User: The target is a four helix bundle protein from Bacteria, and the binder is a nanobody. Both are numbered sequentially along the chains shown.
Target sequence: MARYENLPIFRKAMELAVEVETAVRDFPRYHKYAIGADLRDLARHLYSLIIRVNSQADKVASLTELRDKSEEMKAMIVMAKEIKAFKGFKEFERLAISATEISRQSEGWLRNQKNSRPESQAPSGARERA
Starting nanobody: QVQLVESGGGSVQAGGSLRLSCAASGNVDKVVIAGWFRQGPGKEREGVASIFKALSLGYYTDSVKGRFTISQDNAKNTIYLQMNSLKPEDTAMYFCAGRTKTSDDPLDPAGMDYWGRGTQVTVSS

Co-folded model of the target and the binder:
Amino acid sequence: MARYENLPIFRKAMELAVEVETAVRDFPRYHKYAIGADLRDLARHLYSLIIRVNSQADKVASLTELRDKSEEMKAMIVMAKEIKAFKGFKEFERLAISATEISRQSEGWLRNQKNSRPESQAPSGARERA
Amino acid sequence: QVQLVESGGGSVQAGGSLRLSCAASGNVDKVVIAGWFRQGPGKEREGVASIFKALSLGYYTDSVKGRFTISQDNAKNTIYLQMNSLKPEDTAMYFCAGRTKTSDDPLDPAGMDYWGRGTQVTVSS
């Protein structure tokens, strides 16, 4: 089994991408092809970034990009809620919870990688990797 | 499996301020929305303010917007309600509540799974 498919953060990123597809399907037409398209693109970019991070020996630069894009994802989900693109509040909640978890795991992974240098300290607060 | 304990209620003159606290214990990591609800004499319990904990987003009933602020301190498992410019109509028993499941209304009392015992807020003219 390929290593990235077993990473908890990859499973969560795939969950988010599926949740985004479901939520955007129910967006009003105007929003579906505007911010809806952007949400779909960014969700796909997140799991693609995780694959790239997993393939690299020095992960700090790509984890920094993953962390930054995860923050962008959270902000875009909030914007979609503010412009009333979501069918209901619970669709917003599902996406927000998933994106927040990805952001937390990416921050923990980044901290762990920085701490893996010769002078590194105790592991970060990141979720366990598979 | 979540316990909620309110504090900070009391009496204050109109225009005054109070800060309510709600300390949570137990399986708190599963709480999606926590918030404040109130019930005046002979009235139904109504939502006042709630917080979507993952993003610290606050939601308010119209009558308190601009006057009340909900916040959280996750290190202490506590949510707060800062109540400014209090009016006599804010007089009520205030309850802390939380839910673990998603719903379509962040201020709906029927959606809440856990409730505190309440703290009285009295605003005199």
All structures and binding outcomes here are computed by a structure prediction model, and none has been measured in a laboratory.
The first trial is L57I. The binder's L57, in CDR2, packs against the target's F92. Is binding to the target diminished in the L57I variant?

Model: Yes, it is predicted to be diminished, so the starting design stays the incumbent. The model gives no pose for I57 that can be trusted, so its new contacts are unknown. Isoleucine is as greasy as leucine but branches next to the backbone, and that change of shape may suit F92 less well.

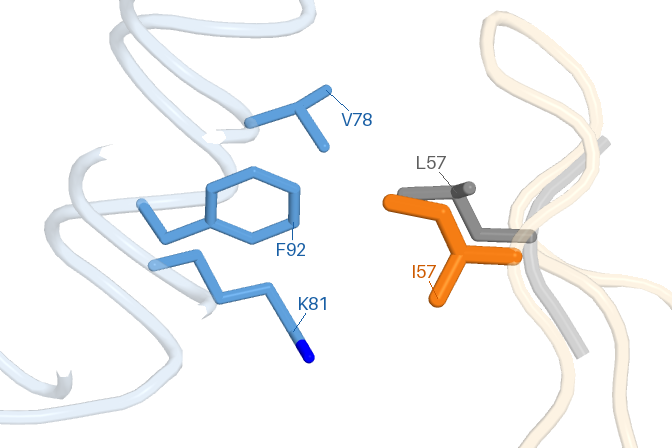
Close-up of L57I, with the old side chain in gray, the new one in orange and the target's V78, K81 and F92 in blue. These views use one predicted model apiece and draw its polar contacts as dashes; the text goes by what most predictions agree on, which may be fewer bonds.

User: Next is a double swap on the same incumbent, F52R with D104Q. The binder's F52, in CDR2, lies against the target's E93, A96 and I97. Its D104, in CDR3, packs on the target's K90 but sits near E91, which carries the same charge. Should F52R plus D104Q go into the affinity-maturation round?

Model: No; the pair is predicted to weaken binding, and the incumbent is kept. Neither new side chain is placed reliably. One plausible reason is that arginine gives up the greasy ring that covered A96 and I97, while glutamine gives up the negative charge beside K90. The trial cannot say which swap does the harm.

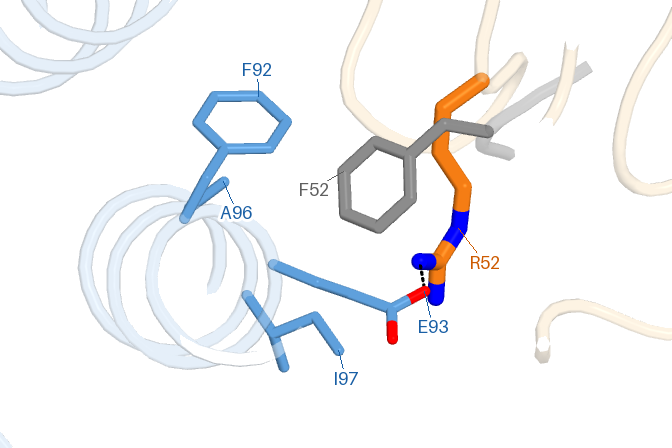
Close-up of F52R, with the target's F92, E93, A96 and I97.

User: Back to position 57, this time with L57V. The old leucine still has the target's F92 as its contact. Please excuse the basic question, but what does L57V do to affinity for the target?

Model: It reduces it, according to the prediction, and the starting design remains the incumbent. V57 has no dependable modelled position. Valine is shorter than leucine and also branches beside the backbone, so it probably covers F92 less fully.

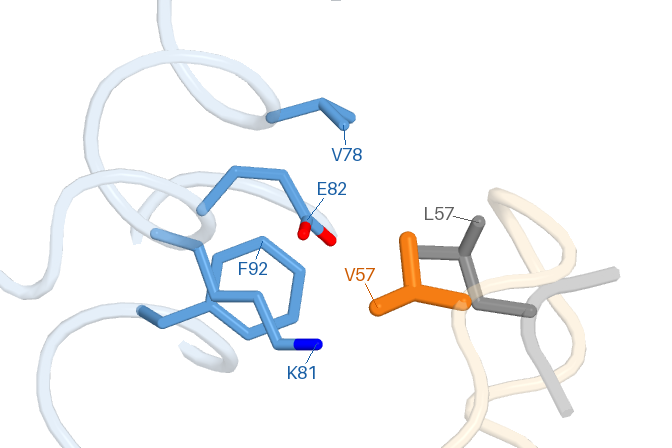
Close-up of L57V, with the target's V78, K81, E82 and F92.

User: Now F52Y and L55V together, both in CDR2. The binder's F52 touches the target's E93, A96 and I97, and its L55 packs on the target's K74. Rate F52Y plus L55V as positive, negative, or null for affinity.

Model: Negative, most likely, on the model's ranking, so neither swap is carried forward. The prediction is too uncertain to supply new contacts for either residue. Tyrosine adds a polar hydroxyl to the ring, and valine is smaller than leucine; either change could cost some greasy contact, but the two are not separated here.

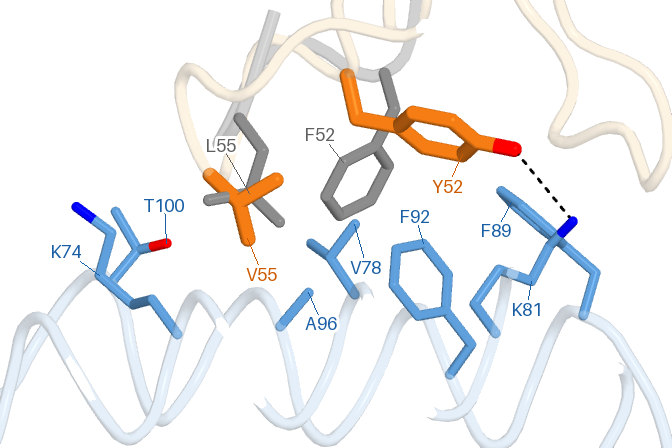
Close-up of F52Y and L55V, with the target's K74, V78, K81, F89, F92, A96 and T100.

User: Another CDR2 pair follows, F52K with A54H. F52 has the same three neighbors on the target, E93, A96 and I97, while the binder's A54 packs on the target's T100. If we swap in the F52K plus A54H variant, does the binder hold onto the target any differently?

Model: Yes, it is predicted to lose some of its hold, and the incumbent is unchanged. The model commits to no clear placement for K52 or H54. Lysine could be drawn to the charge on E93, but it is a poor replacement for a ring resting on A96 and I97. Histidine is also much larger than alanine, so the blame can't be assigned.

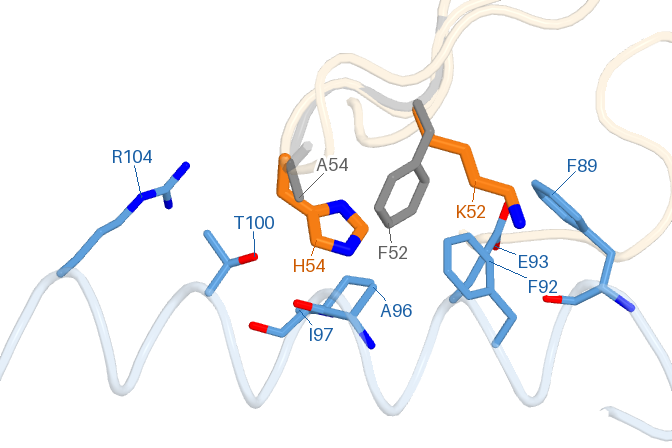
Close-up of F52K and A54H, the variant laid onto the earlier design's pose, with the target's F89, F92, E93, A96, I97, T100 and R104.

User: The next trial moves to CDR3 with S103A. The binder's S103 makes a backbone-to-backbone hydrogen bond with the target's K90, and no contact is listed for its side chain. Is binding to the target diminished in the S103A variant?

Model: No; it is predicted to be enhanced, and by a large margin. S103A becomes the new incumbent. The backbone of A103 now hydrogen-bonds to the target's E93, the bond to K90 is no longer listed, and the binder's F52 gains contact with the target's F92. Perhaps serine's hydroxyl was a burden, being polar with no partner of its own.

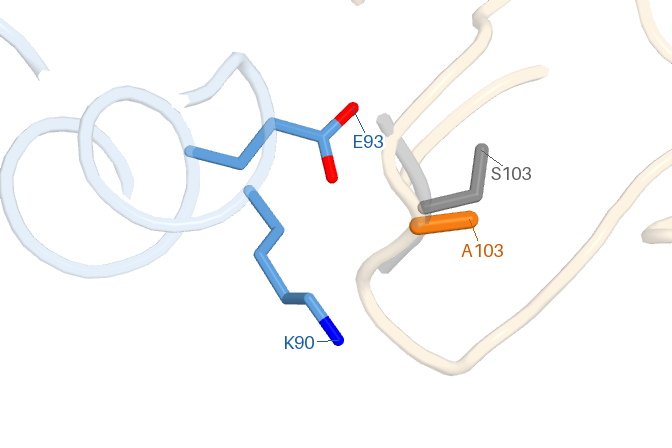
Close-up of S103A, with the target's K90 and E93.

User: On that new incumbent, the neighboring residue changes: D104T. The binder's D104 packs on the target's K90, with the like charge of E91 close by. Should D104T go into the affinity-maturation round?

Model: No; it is predicted to undermine binding badly, so D104 stays. T104 has no pose worth interpreting. Threonine is uncharged, so the likely loss is the attraction between D104 and K90, which seems to outweigh any relief from E91.

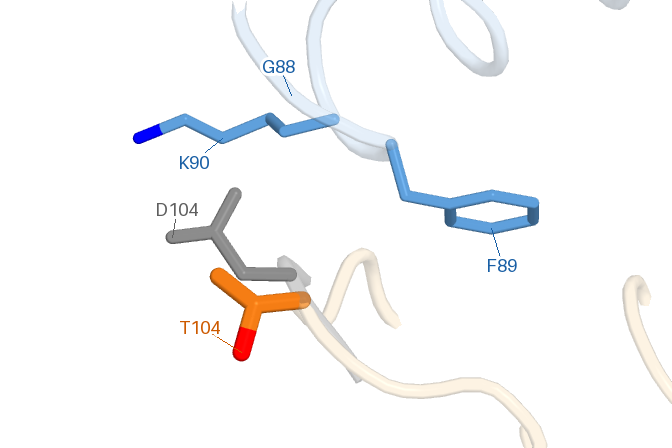
Close-up of D104T, with the target's G88, F89 and K90.

User: Position 52 again, with F52P. In the incumbent, the binder's F52 packs on the target's F92, E93, A96 and I97. Please excuse the basic question, but what does F52P do to affinity for the target?

Model: It lowers it sharply, by the model's estimate, and the incumbent stands. P52 can't be placed with confidence. Proline is smaller than phenylalanine and stiffens the backbone, so it probably cannot cover the same four residues.

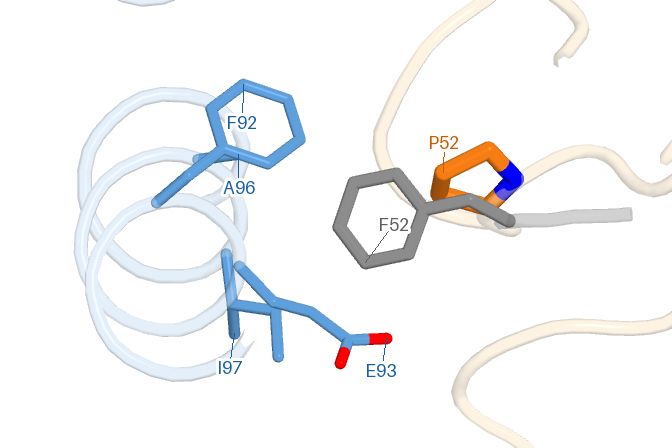
Close-up of F52P, with the target's F92, E93, A96 and I97.

User: Next comes L55Y, also in CDR2. The incumbent's L55 packs on the target's F92 and A96. Rate L55Y as positive, negative, or null for affinity.

Model: Negative, most likely, and strongly so in the prediction. L55 is retained. No reliable contacts can be read for Y55. Tyrosine is bulkier than leucine and carries a hydroxyl, so it may simply not fit the space that leucine fills.

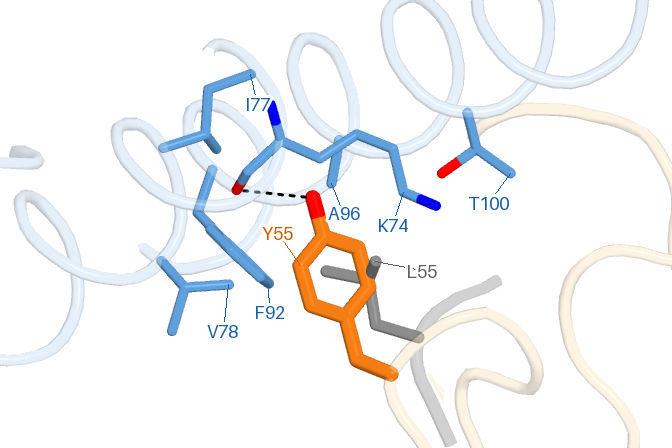
Close-up of L55Y, with the target's K74, I77, V78, F92, A96 and T100.

User: Then F52Q, on the same incumbent. F52 still covers the target's F92, E93, A96 and I97. If we swap in the F52Q variant, does the binder hold onto the target any differently?

Model: Yes, it is expected to hold much less well, and F52 stays in place. Q52 comes without a believable pose. Glutamine is polar, so it is probably a weak partner for F92, A96 and I97.

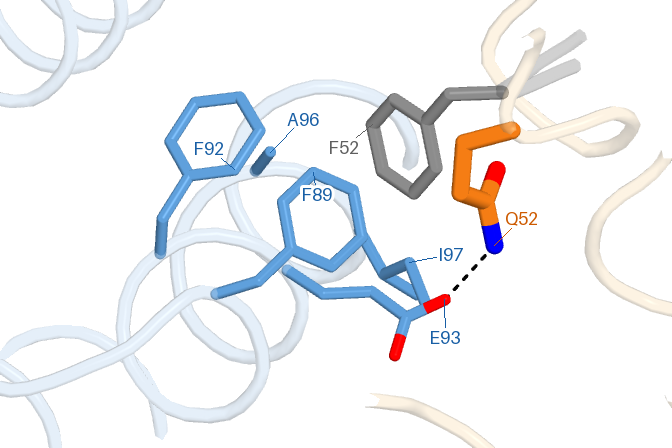
Close-up of F52Q, with the target's F89, F92, E93, A96 and I97.

User: Now two CDR2 swaps at once, F52L and L57M. The binder's F52 touches the target's F92, E93, A96 and I97, and its L57 touches F92. Is binding to the target diminished in the F52L plus L57M variant?

Model: No, the model predicts that it is enhanced, and the pair becomes the new incumbent. L52 keeps F92 and E93 but drops A96 and I97. M57 keeps F92 and adds the target's V78. Elsewhere in the binder, I33 gains F89 and A54 gains I97. Both new side chains are greasy and unbranched next to the backbone, which may help them settle against this surface, but the trial does not show which one matters.

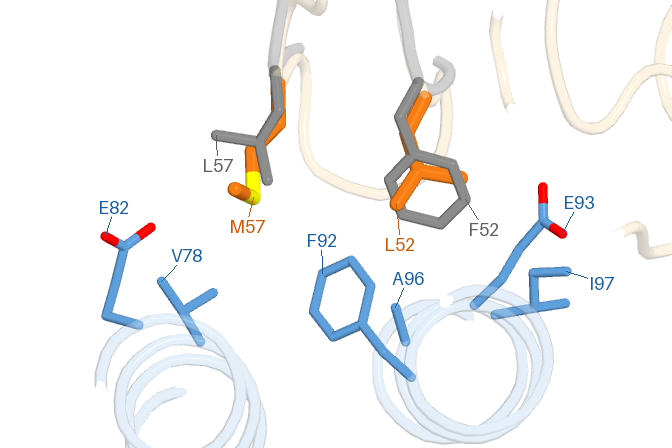
Close-up of F52L and L57M, with the target's V78, E82, F92, E93, A96 and I97.

User: The next swap is K53R, in CDR2, where the binder's K53 has no steady contact with the target. Should K53R go into the affinity-maturation round?

Model: Optional; predicted binding is about the same, and the incumbent keeps K53. R53 finds no steady contact either, although the binder's A54 loses its touch on the target's I97. The swap keeps the positive charge at a spot that does not engage the target, which fits the flat result.

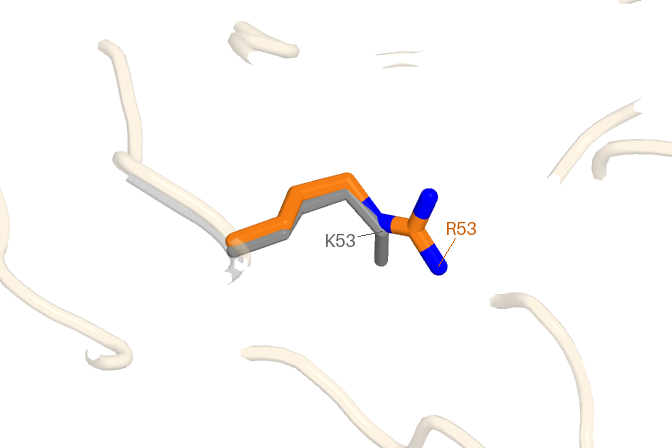
Close-up of K53R, where no target residue is close enough to be drawn.

User: Next, M57L and A103G together. The binder's M57 packs on the target's V78 and F92, and the backbone of its A103 hydrogen-bonds to the target's E93. Please excuse the basic question, but what does this pair do to affinity for the target?

Model: It leaves it roughly alone, as far as the model can tell, so the incumbent is kept. L57 makes only marginal contact with V78 and F92. G103 keeps the backbone bond to E93 and also pairs backbone to backbone with K90. A weaker greasy contact may be offset by the extra hydrogen bond, though the pair can't prove that.

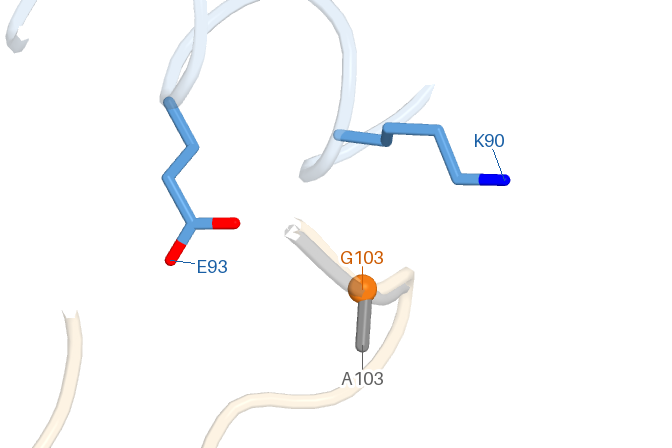
Close-up of A103G, with the target's K90 and E93.

User: Over to CDR1 with V32N. The incumbent's V32 packs on the target's E93 and I97. Rate V32N as positive, negative, or null for affinity.

Model: Positive, most likely, and V32N joins the incumbent. The contacts do not explain the predicted gain: N32 keeps I97 but loses E93, and the binder's L52 loses E93 too.

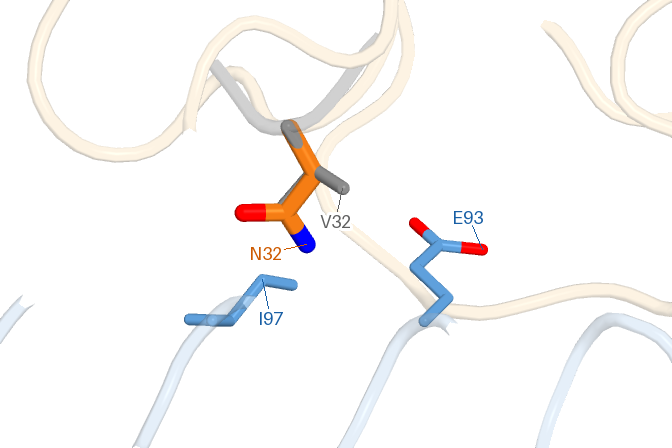
Close-up of V32N, with the target's E93 and I97.

User: Last, N32L with K53R. The binder's N32 packs on the target's I97, and K53 again has no steady contact. If we swap in this variant, does the binder hold onto the target any differently?

Model: Not really; the predicted hold is about the same, and the incumbent stays. L32 still packs on I97, R53 still reaches nothing steadily, and the binder's L52 regains E93. Position 32 seems able to rest on I97 with either a polar or a greasy side chain.

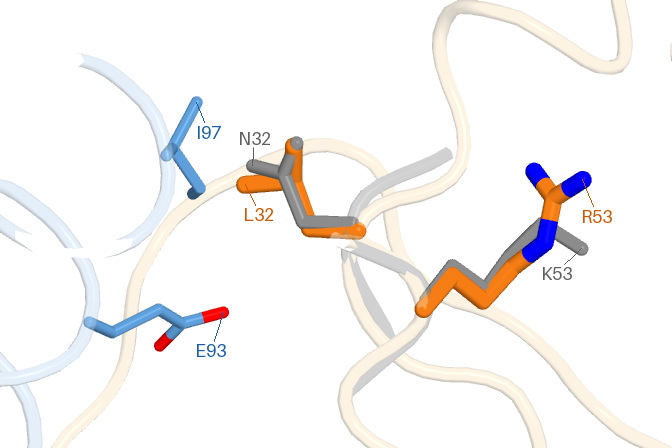
Close-up of N32L and K53R, with the target's E93 and I97.

User: Which design is the overall best, then?

Model: The incumbent carrying S103A, F52L, L57M and V32N. It is predicted to bind far better than the starting design, with a confidently modelled interface.
Final nanobody: QVQLVESGGGSVQAGGSLRLSCAASGNVDKVNIAGWFRQGPGKEREGVASILKALSMGYYTDSVKGRFTISQDNAKNTIYLQMNSLKPEDTAMYFCAGRTKTADDPLDPAGMDYWGRGTQVTVSS

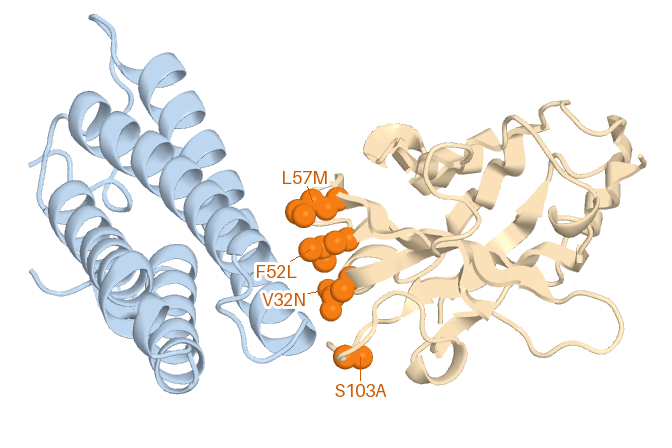
The whole final complex, with the target in pale blue, the binder in pale orange and the side chains that differ from the start as orange spheres.

User: So what does this target want from a binder?

Model: The predictions favor a greasy CDR2 surface against the target's helices, flanked by a CDR3 that matches charges and offers its backbone.

In CDR2, position 52 favors a greasy side chain. Proline and glutamine are each predicted to be harmful alone, and arginine, lysine and tyrosine fared badly only in pairs. Leucine came out ahead alongside L57M. At 55, leucine fits against K74, F92 and A96, and tyrosine is best avoided. At 57, leucine or methionine suits F92, while isoleucine and valine do not.

In CDR3, keep D104 for K90 despite the nearby E91. At 103, alanine is favored over serine, and glycine looks tolerable, though it was tried only with M57L. The backbone there bonds to K90 and E93. R99 forms a salt bridge with E93, T102 meets E93 and R94, and P106 and CDR2's Y59 pack on F89. Those four were never varied, so the case for keeping them rests on modelled contacts alone.

Position 32 is forgiving, with asparagine favored over valine for reasons the contacts leave open. Position 53 offers little to gain from exchanging one positive charge for another.